# A nanobody against ribosomal protein uS8

The target is small ribosomal subunit protein uS8 from Candidatus Liptonbacteria.

Target sequence: MYYDTIIRIKNASAVGKEKVKIPFTKMDEAILNILSKFRYVKSITKKGRGIKRILDVELSYRENGQPRVSEIKFISKPQKRVYKSYSDLYSVRSGYGLGIISTPKGIMTVEDARKEKVGGEYLFQVW

Starting nanobody, numbered sequentially along the chain: QVQLQESGGGLVQPGGSLRLSCAASGTIAKRFIMGWYRQAPGKERELVASIYRSGSAYYAESVEGRFTISRDNVKNTLYLQMNSLKPEDTAMYYCRDRSTNSWGQGTQVTVSS

This is the structural model for those sequences.
């Protein structure tokens, strides 16, 4: 589940770890590529083969040593799924954060979903 | 940029103690997280302990109860007190402020019978 992946990244960053290893899934890879693009993580490397594949995630820190992943807010939850049309998507923290949404066109940012005019399941916000 | 220099490593018998020092060229009081890391031959570098600006500390499971991280904001020095040392603690030890992209030369700790 991507919940565990995102929580693991936050917790590892909070203690100052250099890297964290995540079991591979296509969904986690898609999410992490977006986080890397926006510098919430430093890099992602796929390692291993078969069922032992992992995503080796290099964690990102600010100039003063603070983790780049400061807060996570899960929007859609197993007990209550949250779906939004593209017209109901708004910027996160006045543009200082990132919203991640799962759409029929793939996992993307809230801003990209709005540009592509697609809605979907609003997964989480990070800042 | 703050420069960090590790010292205090050496050869010690199992069950022994060492105190590592990390001298900084500037103030460390504002650093959100500082830490000690180690790299054993053939293994990846790992976090051993970290200390927050608040004074709270984190320890890797393998060293909890045996190692103590501390810092002196007046001397701008980070310490790692290592007690009850085991052969598995043999590694090159590095201190680091996560705001930098560089690693120093480190200080070697060797625990052998």

Nothing here is measured: every structure and every effect on binding is a computed prediction.

## CDR2 and the target's helix

We begin with Y58->D, in the binder's CDR2, where the tyrosine rests against V15 in a target helix. The modelled interaction gets much weaker, and the complex has no reliable arrangement. Aspartate is short and charged, so it is probably a poor cover for a hydrophobic valine.

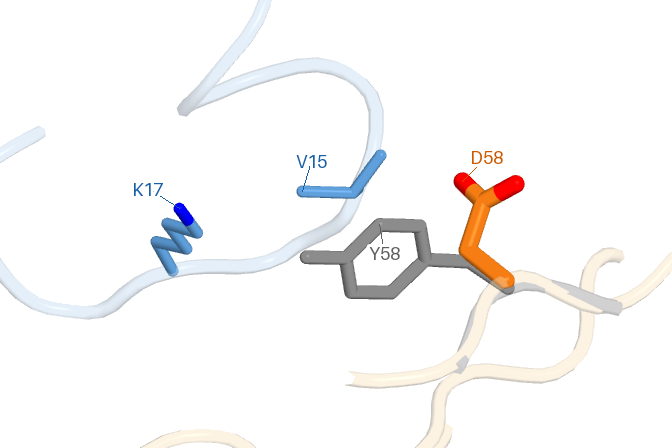
Y58->D is overlaid on the earlier pose beside target V15 and K17, with the old side chain gray, the new one orange and target residues blue. Each close-up shows one of several predicted models, with close polar atoms joined by dashes; some don't hold up in repeat predictions, and the text doesn't count them.

Back on the starting design, we try F32->Y/S50->G. F32, in CDR1, lies against target Q66, while S50, in CDR2, hydrogen-bonds to the backbone of target V15. This variant ranks far lower and cannot be placed with confidence. Glycine has no hydroxyl to make that bond, but the added hydroxyl at position 32 could also be responsible.

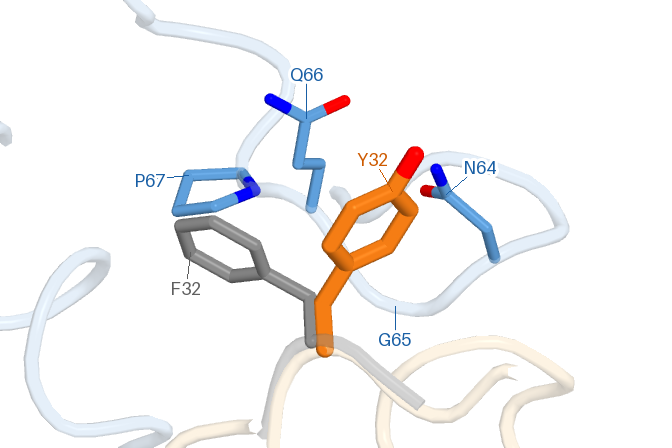
F32->Y is overlaid on the earlier pose, with target N64, G65, Q66 and P67.

Now take Y58->G, which removes the side chain touching target V15 altogether. It is a far poorer predicted binder, with no dependable pose. Since glycine brings no charge, losing the ring's contact seems enough to do the damage.

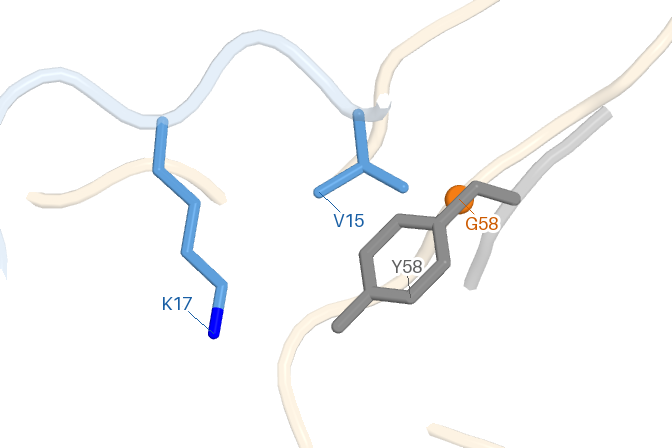
Y58->G is shown with target V15 and K17.

## CDR3 and the target's loops

In CDR3, the binder's R98 leans against target Y61. We make the replacement R98->Y, and the modelled interaction gets stronger. The tyrosine keeps that contact, reaches target G16 and G65, and hydrogen-bonds to the G16 backbone. Glycines leave their backbone exposed, which plausibly suits a flat ring. Nearby, binder S99 trades its contact with target N64 for a backbone hydrogen bond to E63, and binder W103 meets target E18. This variant becomes the running best.

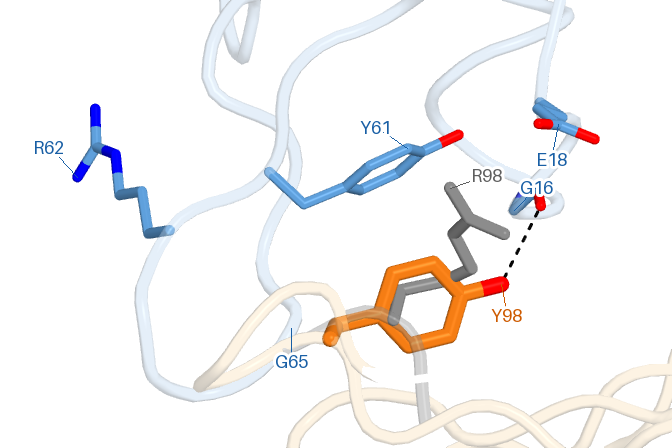
R98->Y is shown with target G16, E18, Y61, R62 and G65.

Y52->F/Y98->R undoes that replacement and also strips the hydroxyl from CDR2's Y52, which hydrogen-bonds to the backbone of target A14. The pair is computed to be strongly unfavorable, and no trustworthy pose emerges. The starting design does dock with R98, so suspicion falls on the missing hydrogen bond at position 52.

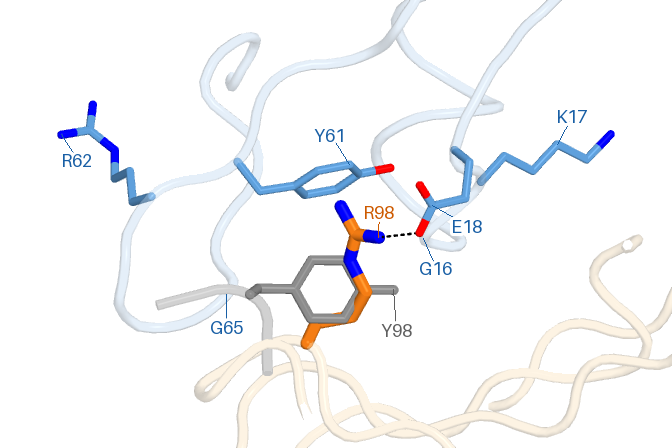
Y98->R is shown with target G16, K17, E18, Y61, R62 and G65.

## In and around CDR1 and CDR2

S56->K changes a CDR2 serine that has no lasting contact with the target. The variant ranks lower than the running best. Lysine finds no partner either, while binder S99 loses its backbone bond to target E63 and binder Y98 leaves target G65. The effect appears indirect, and the contacts do not reveal its cause.

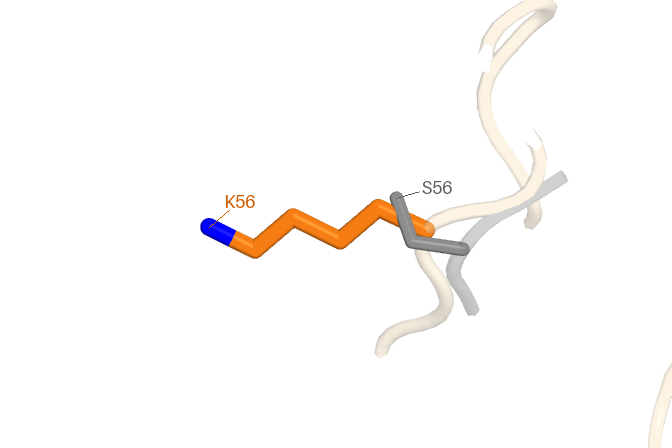
S56->K is shown, with no target residue near enough to draw.

Next comes Y52->F/Y58->W, at the tyrosines that bond to target A14 and cover target V15. It is predicted to destabilize the complex severely, leaving its geometry uncertain. A lost hydrogen bond and a bulkier ring are both plausible causes, and this pair cannot separate them.

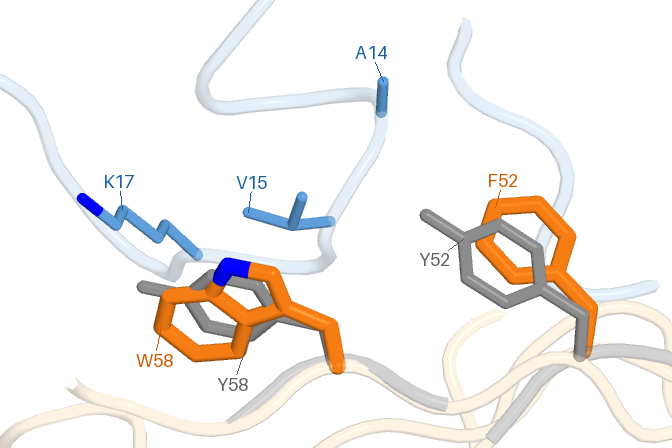
Y52->F/Y58->W is overlaid on the earlier pose, with target A14, V15 and K17.

In K30->T/S50->M, the CDR1 lysine only grazes target N64, and the serine supplies the bond to the target's V15 backbone. The modelled interaction gets far weaker, with no convincing pose. Methionine cannot stand in for the hydroxyl and needs more room, although the threonine may contribute too.

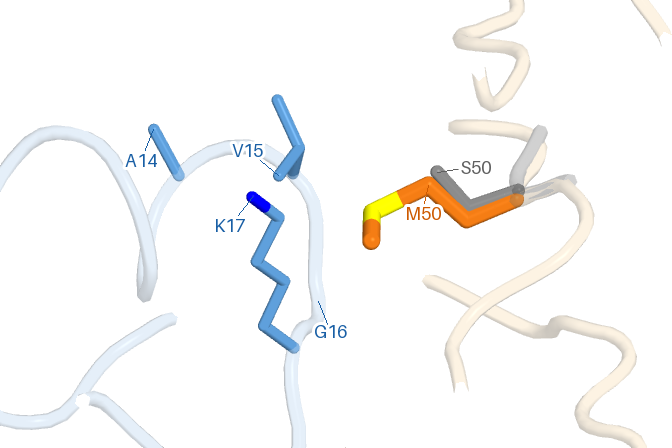
S50->M is overlaid on the earlier pose, with target A14, V15, G16 and K17.

Consider Y52->R/Y98->R, which exchanges the tyrosines bonded to the target backbone at A14 and G16. The ranking is essentially unchanged, so we keep the running best. R52 just brushes target A14, and R98 touches target G16 and Y61 without the hydrogen bond. With R98 in both variants, arginine at 52 fares much better than phenylalanine, perhaps because it offers a polar tip to exposed backbone.

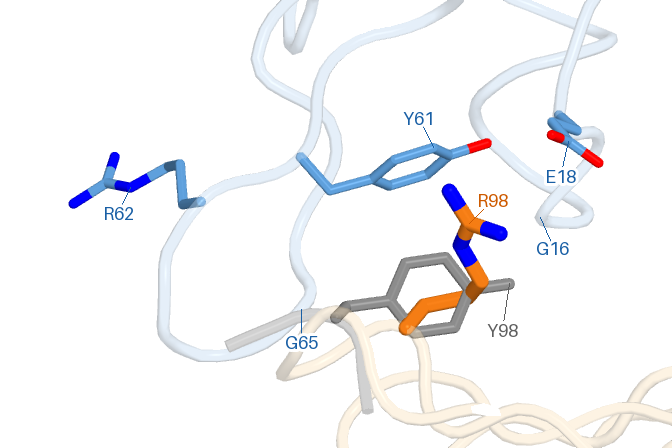
Y98->R is shown with target G16, E18, Y61, R62 and G65.

A29->S adds a hydroxyl to a CDR1 residue that makes no steady contact with the target. The result is a poorer predicted binder. The serine stays out of contact, and binder S99 now bonds to the target's E63 backbone through its side chain instead of its main chain. These small shifts offer no clear explanation.

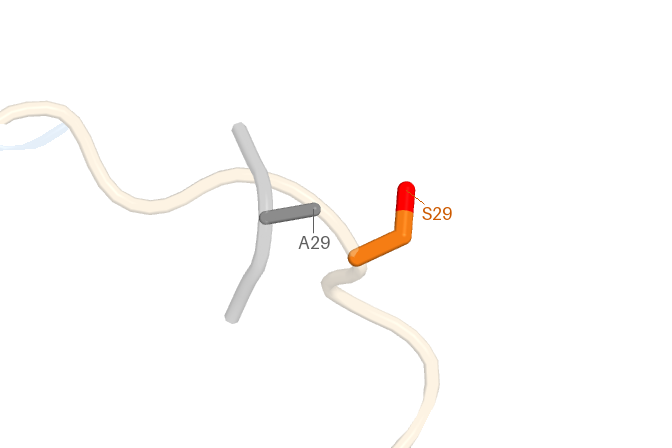
A29->S is shown, with no target residue within drawing range.

## Between target V15 and Y61

I33->V/Y98->L shrinks two binder side chains. I33, in CDR1, spans target V15 and G65, while Y98 contacts target G16, Y61 and G65. The combination is computed to be unfavorable. Valine loses V15 and scarcely reaches G65; leucine lies along target G16, K17, E18 and Y61 but makes no hydrogen bond. Either change could loosen the fit, and touching more residues evidently does not ensure a gain.

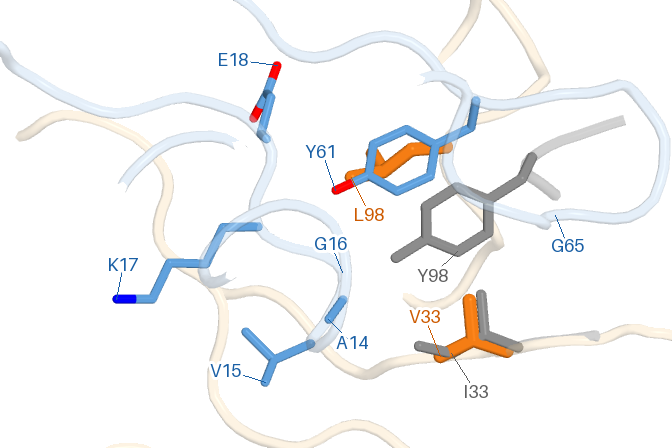
I33->V/Y98->L is shown with target A14, V15, G16, K17, E18, Y61 and G65.

R53->Y/R96->N removes two binder arginines. R53, in CDR2, has no regular partner, and R96, in CDR3, lightly touches target G16, K17, E18 and Y61. This variant ranks far lower and has no well-defined pose. The long, positive R96 may matter near the acidic E18 more than its light contacts suggest, but we cannot assign the loss to one replacement.

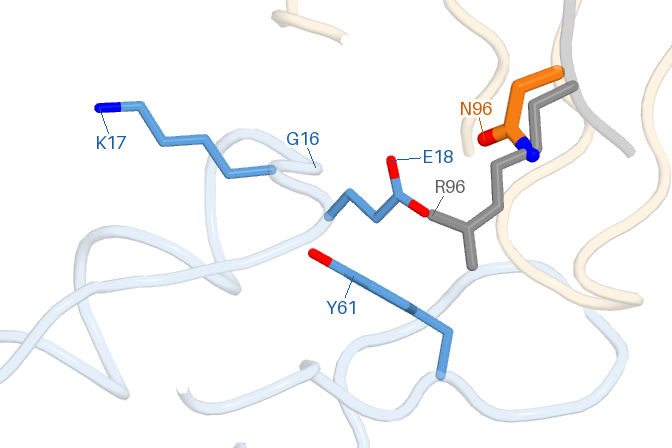
R96->N is overlaid on the earlier pose, with target G16, K17, E18 and Y61.

## The binder's side of the helix contact

Now we combine Y52->R/S56->K, changing the tyrosine bonded to target A14 and the serine that sits clear of the target. Together they are predicted to stabilize the complex. R52 hydrogen-bonds to the A14 backbone, K56 has no stable contact, and binder Y98 moves off target G16. Because S56->K alone ranks lower, the gain likely comes from arginine or from the pairing. A positive group would suit exposed carbonyls near a helix end. Both replacements join Y98 in the new running best.

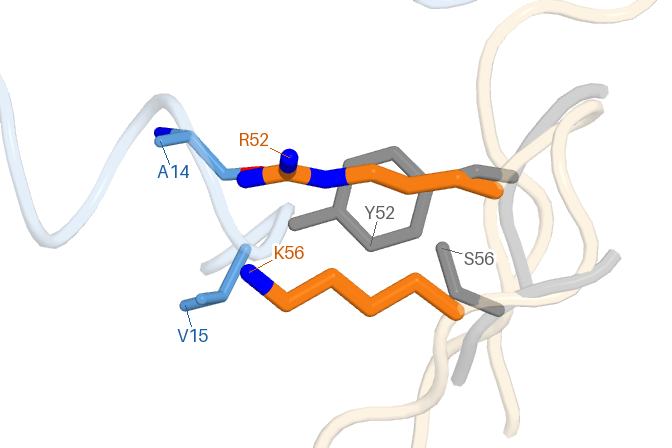
Y52->R/S56->K is shown with target A14 and V15.

On this background, Y58->W by itself enlarges the ring against target V15. The modelled interaction gets much weaker. Tryptophan keeps V15 and adds target K17, but across the interface binder S99 loses its backbone bond to target E63. The larger ring may nudge the whole nanobody out of its preferred position.

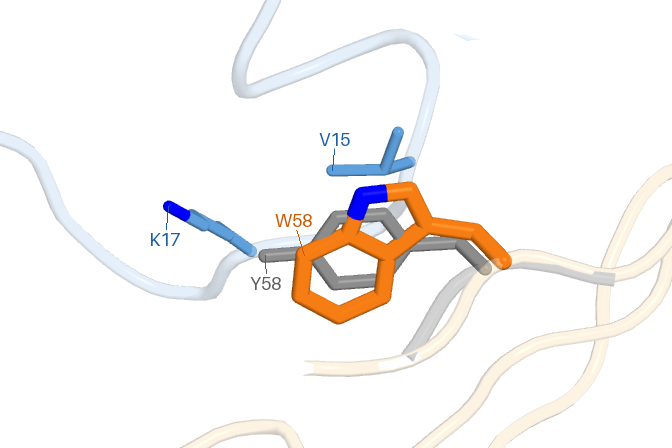
Y58->W is shown with target V15 and K17.

I33->L/S50->W alters two residues that meet target V15, one by nonpolar contact and one by a backbone hydrogen bond. This is a far poorer predicted binder, and its placement is unreliable. Tryptophan probably crowds a space suited to serine, though leucine may be costly in its own right.

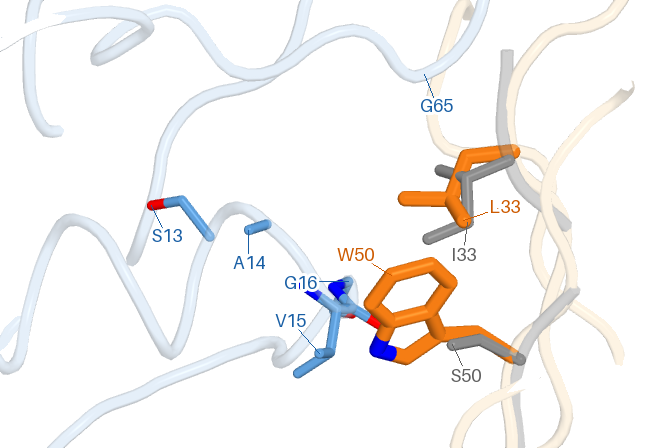
I33->L/S50->W is overlaid on the earlier pose, with target S13, A14, V15, G16 and G65.

## Facing the target's long loop

With Y98->T/S99->N we return to CDR3, where the tyrosine contacts target Y61 and G65 and the serine pairs with the target's E63 backbone. The variant ranks about level with the running best, which stays in place. T98 keeps both contacts and bonds to the G65 backbone, while N99 only skims target R62 through G65. Binder N101 gains a hydrogen bond to target K42, and binder F32 loses one to target N64. Gains and losses seem to cancel, so a ring at 98 is not indispensable.

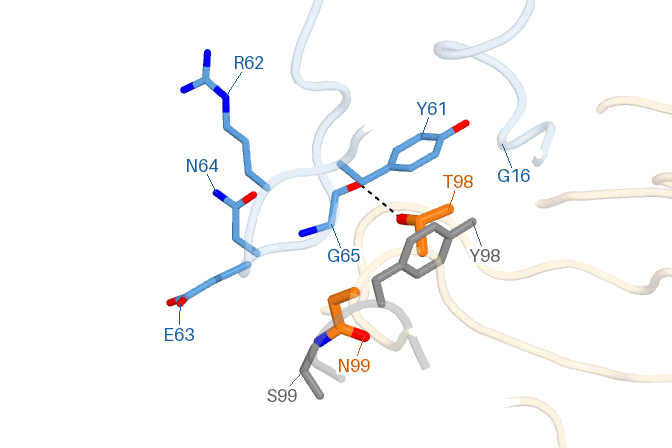
Y98->T/S99->N is shown with target G16, Y61, R62, E63, N64 and G65.

I33->L alone moves the branch point of the side chain bridging target V15 and G65. It is computed to be strongly unfavorable. Leucine makes only glancing contact with target A14, V15, G16 and G65, and the binder's S99 backbone bond and W103 contact disappear. The two side chains have the same composition, so shape is the likely issue.

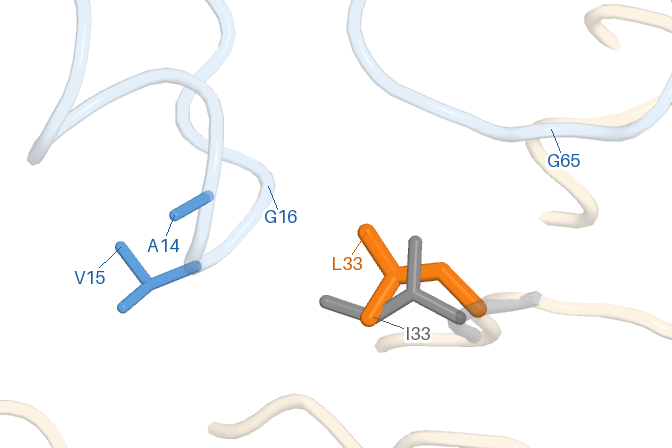
I33->L is shown with target A14, V15, G16 and G65.

Y58->W/N101->Y changes the ring on target V15 along with a CDR3 asparagine that faintly touches K42 and E58 in the target's strands. The variant ranks lower, though by less than Y58->W alone. W58 again meets target V15 and K17, and binder S99 lets go of target E63. Y101 settles against target K42, where a ring along the lysine's carbon chain may recover part of the loss.

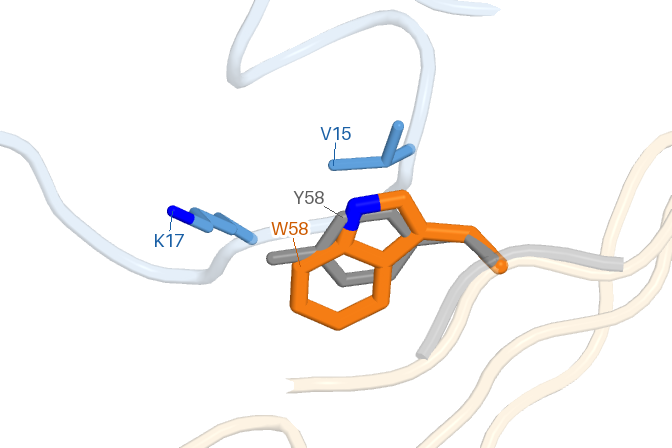
Y58->W is shown with target V15 and K17.

## What this target wants

The best design overall carries Y52->R/S56->K/R98->Y. It is a far better predicted binder than the starting nanobody, and its interface is modelled with confidence.

Final sequence: QVQLQESGGGLVQPGGSLRLSCAASGTIAKRFIMGWYRQAPGKERELVASIRRSGKAYYAESVEGRFTISRDNVKNTLYLQMNSLKPEDTAMYYCRDYSTNSWGQGTQVTVSS

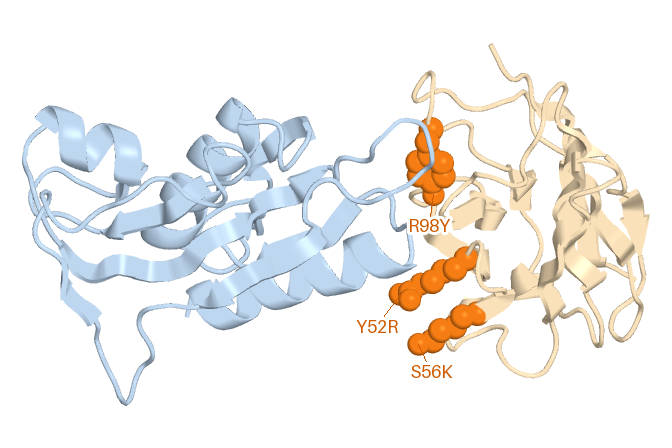
The final complex is shown with the target pale blue, the binder pale orange and the side chains that differ from the start as orange spheres.

The predictions favor a close fit around target V15, supplied by binder I33, L47 and Y58. Isoleucine at 33 is preferred over leucine, and tyrosine at 58 over aspartate, glycine or tryptophan.

They also favor hydrogen bonds to the target backbone at A14, V15 and G16, made by binder R52, S50 and Y37. Position 52 appears to need a donor, with arginine present in the best design alongside K56. Position 50 seems to want a small hydroxyl, although its replacements always come paired with another.

Along the target loop from Y61 to P67, the favored design uses F32, R96, Y98 and S99, with main-chain bonds from F32 and S99. Tyrosine improves on arginine at 98, and threonine holds level when paired with N99. In the binder's framework, E44 and R45 form salt bridges with target K21 and E18, and W103 touches E18, but these positions remain untested.

The models argue against reshaping the side chains around target V15, removing backbone-binding donors, or assuming that residues out of contact are free to change. Extra contacts alone do not make a better predicted binder.